Designing a nanobody against a putative quinol monooxygenase

The target is a putative quinol monooxygenase from Acetobacter sicerae, or possibly one domain of it.

Target sequence: MSQIEVVAIVKVKPGKGDEAAAAMKACVVPSRAEATNHAYTPFRDLDAPETLVFIERWESRQALQDHLETSHFKNMAAILEPLLATPIEIHILQPV

Starting nanobody: EVQLVESGGGLVQAGGSLRLSCVASGITIEDVVLAWYRQPPGNERDWVATIYKDVILYADSVKGRFTVSRDNAKNTLYLQMNSLEPEDTATYYCWDEDHEIWGQGTLVTVSS

Co-folded model of the target and the binder:
């Protein structure tokens, strides 16, 4: 059981929250279609509308690396790039 | 109740074109994540394209050849398929991610 939990934090410029959310939500379908994905859901911080979060589960660190090389991820990343206030943070997690 | 109905499939020679339609009821197509999938004979369903708001994503295998569009007045999603190849032979499905509803599919056969 080497599944990993992943949190990706997407902080965007003022007023760009809706645009970022749309790009993130469109990426859900192809990401969940990857055989190694077990969860992939975008969220928006209720108190910080320019902070968005993916909560994900993948079969392995390699599965996550493979996901980052997909065209659907790269297309989403290209849309997000001009919207970002800071670089996307990716946290690879295990239960405590 | 949400329903999706695909049409427009058929037999076409390699290099040809087809346009598929997915007519939706019970939703406003602009408000949900919609996708096209395809299932080649004897294989699993493969993601083809997704549309949500102004964002459209394509699988690499169809990028540049297939185009997604919609007609909000007809509540209809389209898949324009150009430069068709035998490997595009599949049953094509419309998918509503938000309601987790599949259409019944439309068969596309591309002959060489």
């Amino acid at each position: 059981m080497s599944q990993i939990e992943v949190v990706a934090i997407v902080k965007v410029k003022p007023g760009k929250g809706d645009e970022a959310a749309a790009a993130m939500k469109a990426c859900v379908v192809p990401s969940r279609a990857e055989a190694t994905n077990h969860a992939y859901t975008p969220f928006r911080d209720l108190d910080a509308p320019e902070t968005l979060v993916f909560i994900e589960r993948w079969e392995s660190r390699q599965a996550l690396q493979d996901h980052l090389e997909t065209s659907h991820f790269k297309n989403m990343a290209a849309i997000l790039e001009p919207l970002l206030a800071t670089p996307i943070e990716i946290h690879i997690l295990q239960p405590v | 109740e949400v329903q999706l109905v695909e049409s427009g499939g058929g037999l076409v020679q390699a290099g040809g074109s087809l346009r598929l339609s997915c007519v939706a009821s019970g939703i406003t197509i602009e408000d949900v994540v919609l996708a096209w999938y395809r299932q080649p004979p004897g294989n699993e369903r493969d993601w083809v394209a997704t549309i949500y708001k102004d964002v459209i994503l394509y699988a690499d295998s169809v990028k540049g050849r297939f185009t997604v569009s919609r007609d909000n007045a007809k509540n209809t999603l389209y898949l324009q398929m150009n430069s068709l190849e035998p490997e595009d032979t599949a049953t094509y499905y419309c998918w509503d991610e938000d309601h987790e509803i599949w259409g019944q599919g439309t068969l596309v056969t591309v002959s060489s």

The site is a helical surface comprising much of target residues 22 to 33, along with Ser71, His72, Asn75 and Ile79. Numbering runs sequentially along each chain, without an antibody scheme. Every structure and binding outcome here comes from computation, and none from measurement. Each design is made from, and compared with, the best design so far.

What does Val33→Ile do in the binder's CDR1 loop? It is predicted to improve binding, and is carried forward. Valine touches the target's Lys25, while the longer isoleucine also reaches Val28, probably burying more nonpolar surface. Binder Ala35 now meets target Val29, and target Lys25 gains a hydrogen bond from binder Tyr52 while losing its salt bridge to binder Asp98.

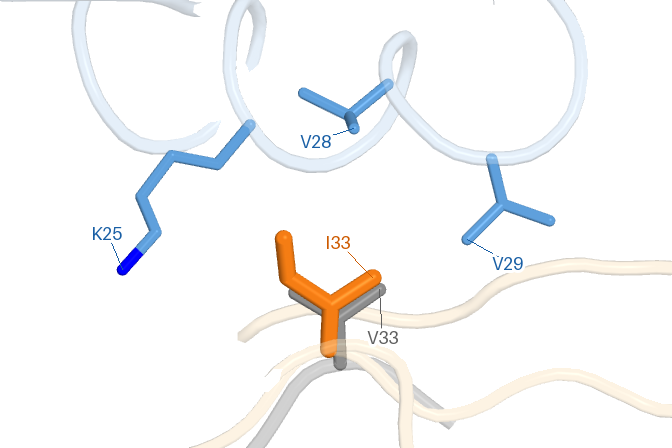
Val33→Ile beside Lys25, Val28 and Val29, with the old side chain gray, the new one orange and target residues blue. In every panel, a dashed line is a polar contact in that particular model; the description keeps to bonds found in a majority of the models.

How does Glu97→Asp in CDR3 fare? The modelled interface deteriorates, so glutamate stays. Both acids touch target Val29 and form a salt bridge with Arg32, but only glutamate reaches Val28. With the charge unchanged, the shorter reach is the likely cost.

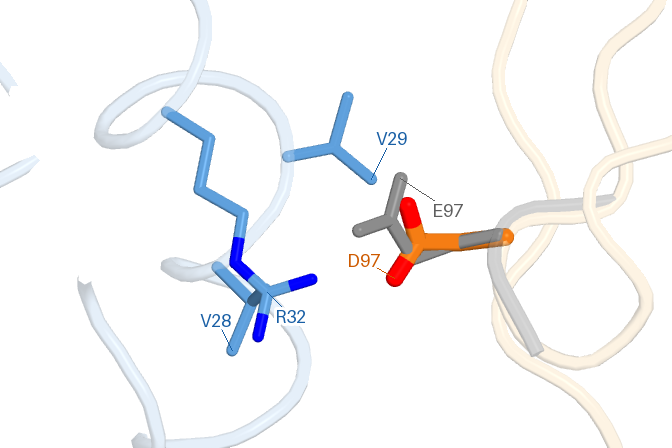
Glu97→Asp with target Val28, Val29 and Arg32.

What about Ile33→Val together with Glu97→Ser? The pair is predicted to impair binding greatly. Both positions lose target Val28, and the small, neutral serine gives up the Arg32 salt bridge and only grazes Val29. Binder Ala35 loses Val29 too. Shortening both side chains seems to leave this helix poorly covered.

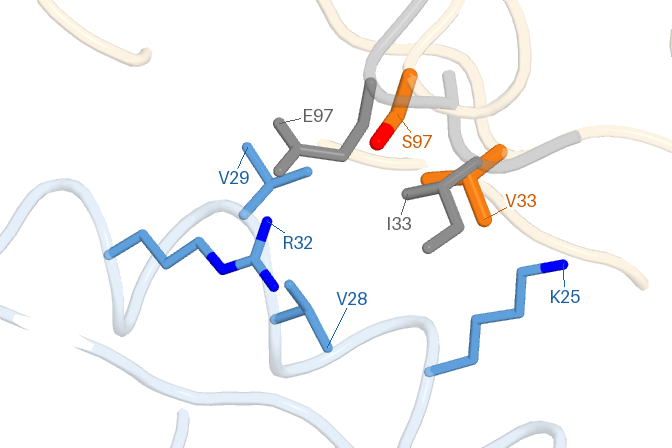
Ile33→Val and Glu97→Ser with target Lys25, Val28, Val29 and Arg32.

What follows from Ala35→Leu in CDR1 with Tyr52→Phe in CDR2? The modelled interface deteriorates sharply, and the binder cannot be placed reliably. Ala35 had touched target Val29, while Tyr52 lay against Ala22, Lys25 and Ala26 and hydrogen-bonded to Lys25. Leucine adds bulk and phenylalanine removes a hydroxyl, but this design cannot separate their effects.

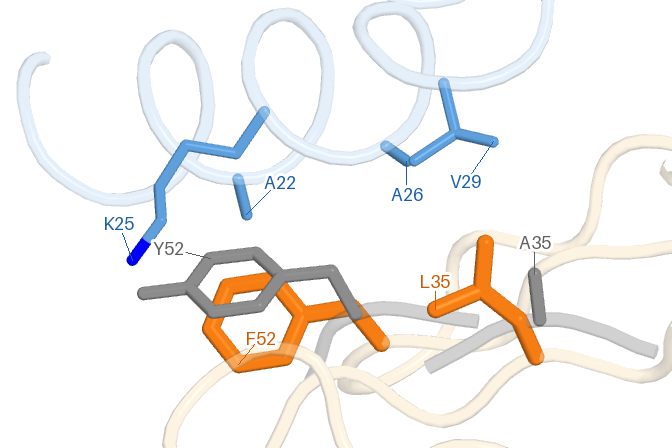
Ala35→Leu and Tyr52→Phe with target Ala22, Lys25, Ala26 and Val29.

How do Thr50→His in CDR2 and Glu97→Pro work out? Together they are predicted to impair binding severely, leaving the binder's position uncertain. Histidine might crowd target Ala26 and Val29, where the compact threonine sat. Proline removes the charge that paired with Arg32 and constrains the CDR3 backbone. Either could be responsible.

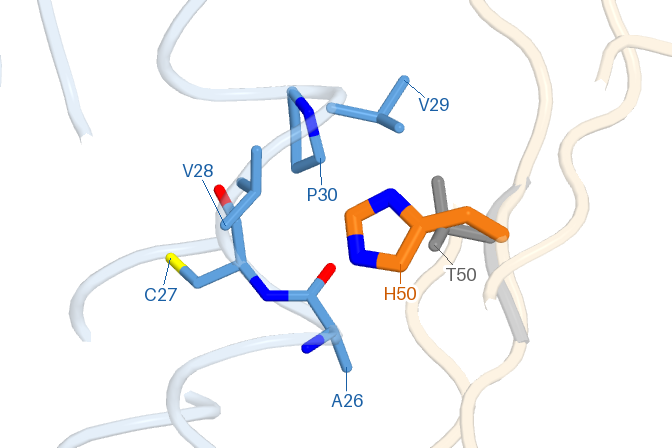
Thr50→His laid onto the earlier design's pose, near target Ala26, Val29 and Pro30.

What happens with Tyr52→Gln and Leu57→Tyr, both in CDR2? The modelled interface is far poorer, with no trustworthy arrangement of the chains. Glutamine removes the ring that covered target Ala22, Lys25 and Ala26. Tyrosine adds one where leucine met Ala26, Cys27 and Asn75. Lost packing and crowding are both plausible causes.

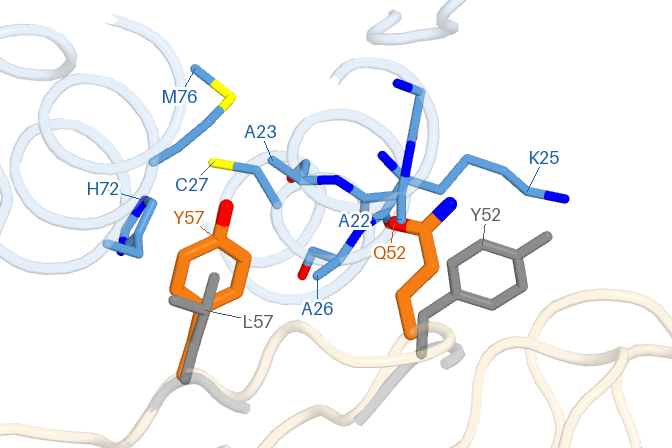
Tyr52→Gln and Leu57→Tyr laid onto the earlier design's pose, near target Ala22, Lys25, Ala26, Cys27 and His72.

What comes of Ile33→Tyr with Val55→Ile in CDR2? The modelled interface improves, and both substitutions are kept. Tyr33 gives up target Val28 but lies along Lys25, Ala26 and Val29 and hydrogen-bonds to their backbone, a chemistry unavailable to isoleucine. Ile55 holds on to Ala23 and Ala26 and trades Ala22 for the hydrophobic Ile79.

The binder's Trp47 also reaches target Ala33 and its Asp98 regains the Lys25 salt bridge, while the Ala35–Val29 and Thr50–Ala26 contacts and Tyr52's hydrogen bond disappear. The credit belongs to the pair.

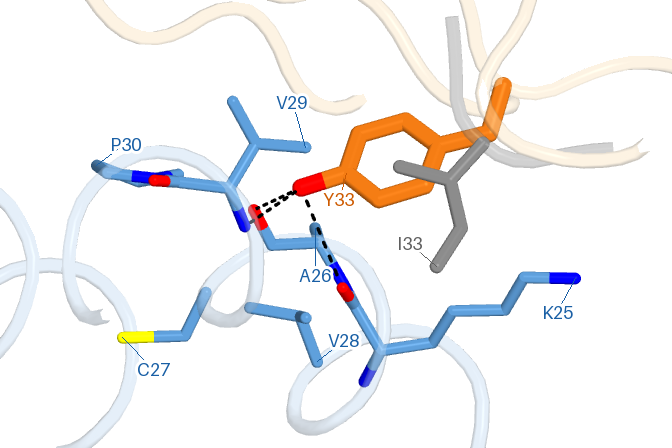
Ile33→Tyr along target Lys25, Ala26, Val28 and Val29.

What is the effect of Leu57→Val? It is predicted to impair binding, so leucine remains. By now leucine rests against target His72 and Asn75. Valine keeps His72 and finds Pro30, and binder Ile55 picks up Ala22, but Asn75 is lost. That may matter, although the contacts alone do not settle it.

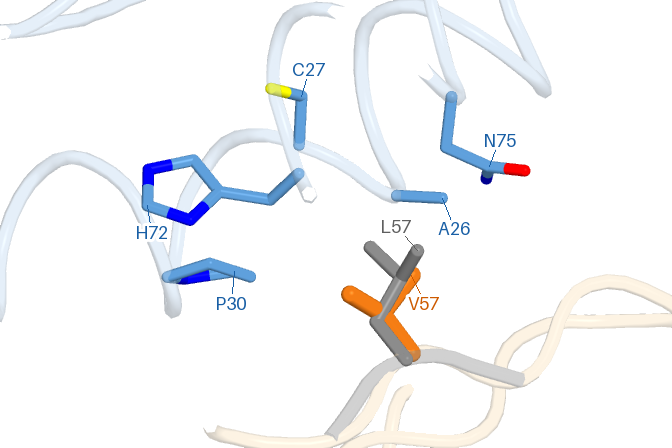
Leu57→Val with target Pro30, His72 and Asn75.

Where do Ala35→Val and Leu57→Asn lead? They are predicted to improve binding, giving a new best design so far. Val35 makes firm contact with target Val29, which alanine only brushed. Asn57 touches Pro30 and His72 and hydrogen-bonds to Asn75, so its amide seems suited to this more polar end of the site.

The backbone of binder Ile56 also bonds to Asn75, Thr50 meets Pro30 and Ile55 meets Ala22. In exchange, the framework's Tyr37 and Trp47 lose target Val29 and Ala33 respectively, and Glu97 loses its Arg32 salt bridge. Neither substitution's share is isolated.

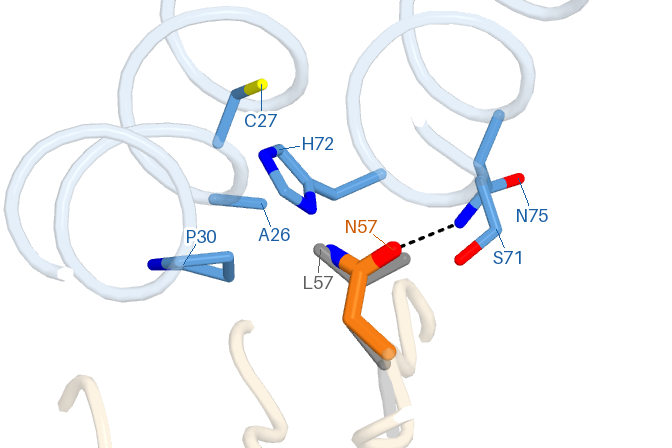
Leu57→Asn with target Pro30, His72 and Asn75.

What do Tyr33→Trp and Asn57→Tyr bring? The modelled interface deteriorates greatly, and no dependable binding position emerges. Tryptophan lacks the hydroxyl suited to bonding with the backbone of target Ala26 and Val29, and tyrosine replaces the amide that bonded to Asn75. Both are bulkier, so either may fit badly.

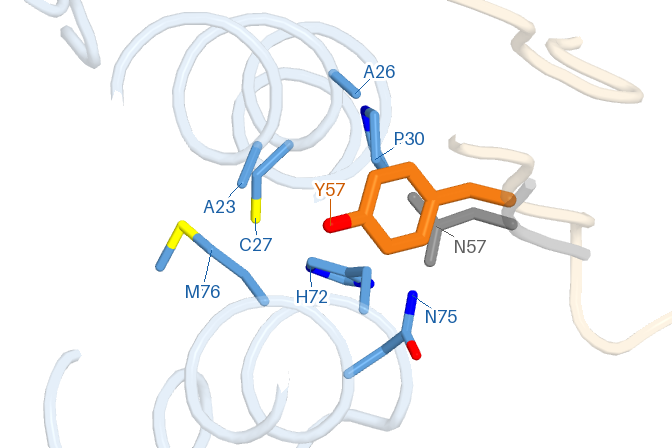
Asn57→Tyr among target Ala26, Pro30, His72 and Asn75.

And Tyr33→Gly with Asn57→Leu? A large loss of binding is predicted. Glycine scarcely reaches target Lys25, and tyrosine's packing and hydrogen bonds vanish. Leu57 touches Ala26 and Asn75, but neither it nor binder Ile56 hydrogen-bonds to Asn75. Binder Thr50 shifts from Val29 and Pro30 to Ala26, and Tyr37 regains Val29. Weakening both anchors at once probably explains the drop.

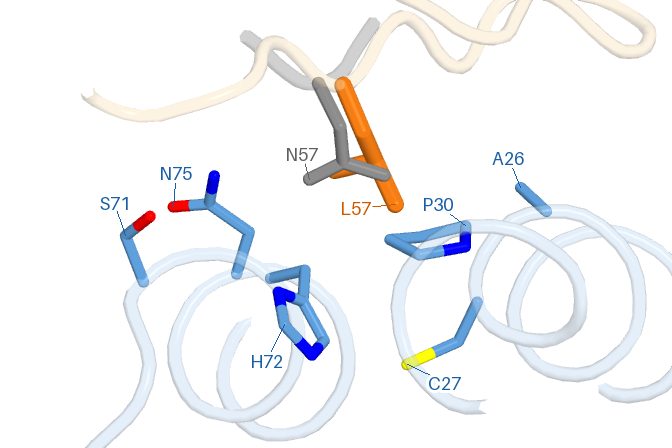
Asn57→Leu with target Ala26, Pro30, His72 and Asn75.

What does Tyr52→Phe do on its own? Predicted binding is essentially unchanged, and tyrosine is retained. The ring still covers target Ala22 and Lys25, though no longer Ala26. The hydroxyl makes no hydrogen bond to the target at this stage and appears dispensable. This casts suspicion on Leu35 in the earlier pairing, although the surrounding residues differed then.

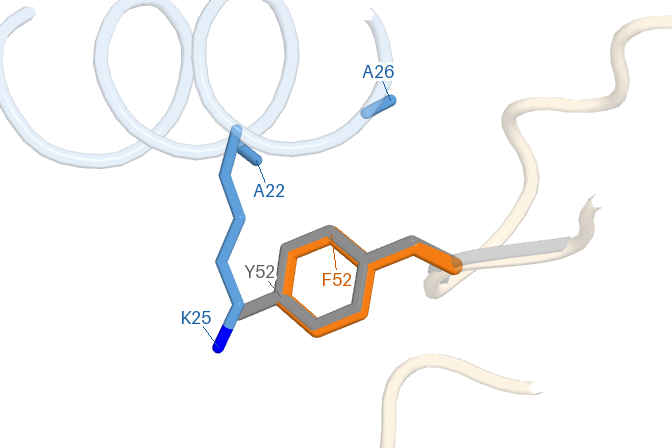
Tyr52→Phe with target Ala22, Lys25 and Ala26.

How does the binder respond to Val35→Tyr with Tyr52→Met? The modelled interface becomes much worse, and the binder's placement is unresolved. A large ring replaces the valine against target Val29, and a flexible chain replaces the ring over Ala22, Lys25 and Ala26. The pairing leaves open how methionine would do alone.

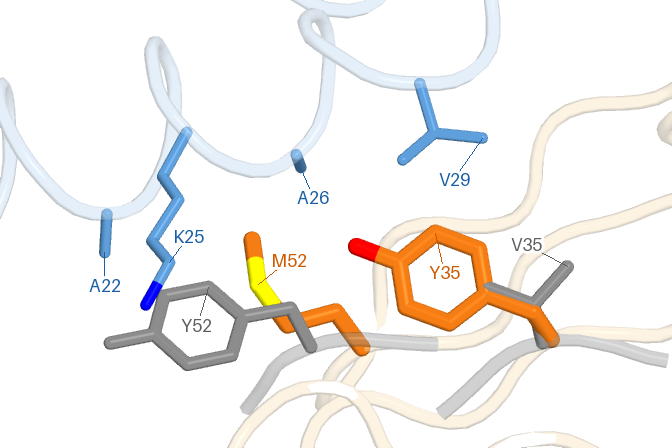
Val35→Tyr and Tyr52→Met with target Ala22, Lys25, Ala26 and Val29.

What results from Ile55→Glu and Glu97→Gln? These are predicted to impair binding heavily, with no reliable model of the complex. Ile55 sat among target Ala22, Ala23, Ala26 and Ile79, a nonpolar patch where burying a charge should be costly. Glutamine preserves the length of Glu97, which touched Val29, but removes its charge. Chemistry points toward position 55 without proving it.

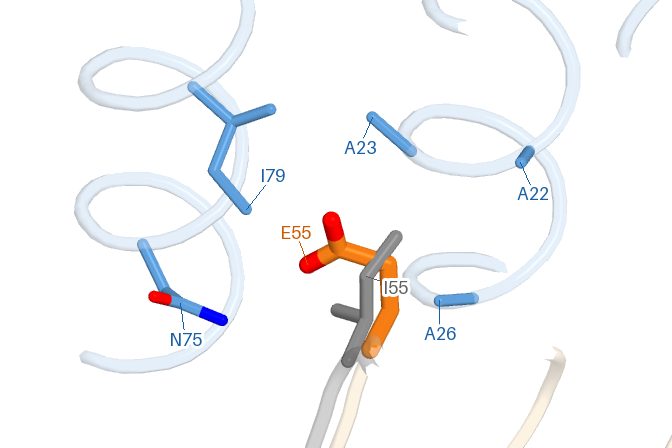
Ile55→Glu with target Ala22, Ala23, Ala26 and Ile79.

What about Val35→Tyr alone? The modelled interface deteriorates drastically. Tyr35 still touches target Val29, but binder Tyr33 loses its contact there and its hydrogen bonds to the Ala26 and Val29 backbone, bonding to the Ala22 backbone instead. The new ring apparently displaces its neighbor, which could be enough to explain the result with Met52.

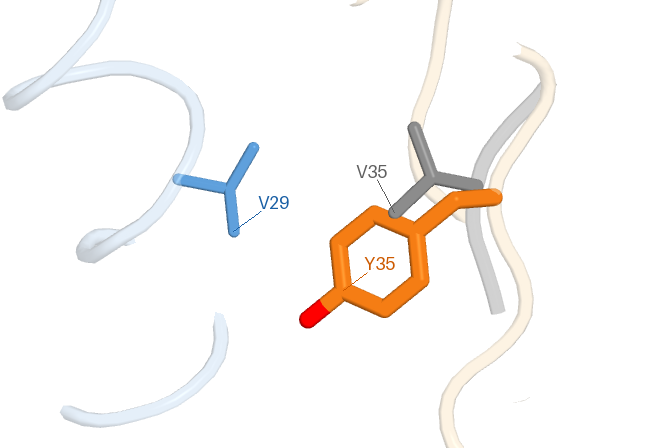
Val35→Tyr beside target Val29.

How does Tyr33→His fare alongside Tyr58→Phe in CDR2? The combination is predicted to impair binding and is not adopted. His33 keeps target Lys25 and Ala26 but loses Val29, and it touches Ala22 and bonds to that backbone in place of tyrosine's partners. Tyr58 only skimmed Ser71, and phenylalanine makes no consistent contact. The larger rearrangement at position 33 makes it the likelier cause.

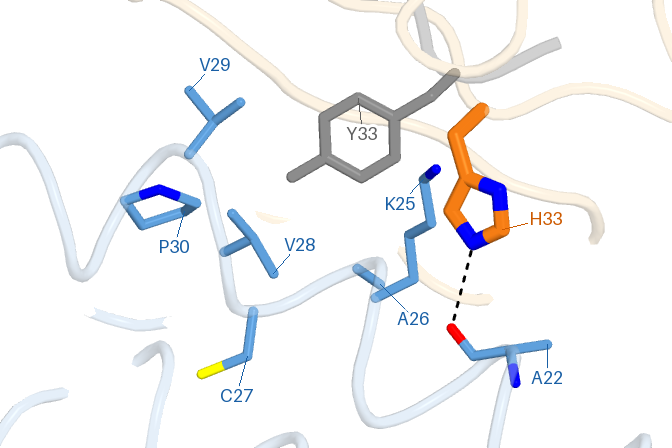
Tyr33→His with target Ala22, Lys25, Ala26 and Val29.

Which design is best overall? It carries Val33→Tyr, Ala35→Val, Val55→Ile and Leu57→Asn relative to the start. It is predicted to bind far better than the starting nanobody, and its interface is modelled with confidence.

Final sequence: EVQLVESGGGLVQAGGSLRLSCVASGITIEDVYLVWYRQPPGNERDWVATIYKDIINYADSVKGRFTVSRDNAKNTLYLQMNSLEPEDTATYYCWDEDHEIWGQGTLVTVSS

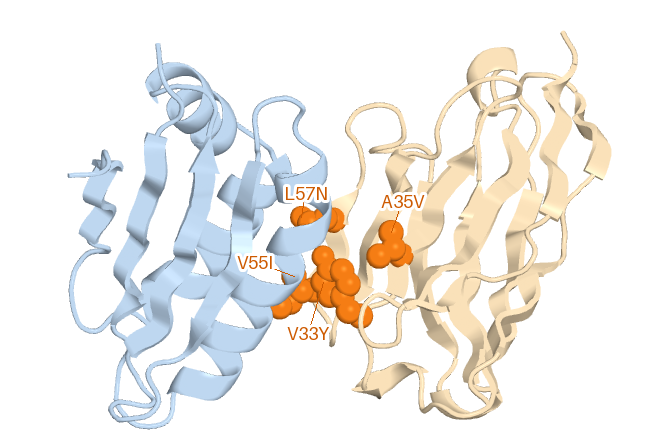
The whole final complex, with the target pale blue, the binder pale orange and side chains that differ from the start as orange spheres.

What does this target want from a binder? The predictions favor close coverage of the helix from target Ala22 to Pro30, secured by hydrogen bonds. At binder position 33 they favor tyrosine, which lies along the helix and bonds to its backbone, with a compact valine at 35 against Val29. Position 52 suits an aromatic ring, either tyrosine or phenylalanine. Position 55 suits a hydrophobic side chain reaching Ile79, and 57 a small amide that bonds to Asn75.

Supporting these, binder Trp47 and Thr50 cover target Pro30, Asp60 bonds to Ser71, and Asp98 pairs with Lys25. Glutamate remains the preferred residue at 97, where it touches Val29.

The clearest things to avoid, according to the predictions, are a large ring at 35, valine at 57 and shortening the acid at 97. Replacing Tyr33, losing the ring at 52, or placing histidine at 50, a charge at 55 or tyrosine at 57 also looks unfavorable, though that evidence comes only from paired substitutions.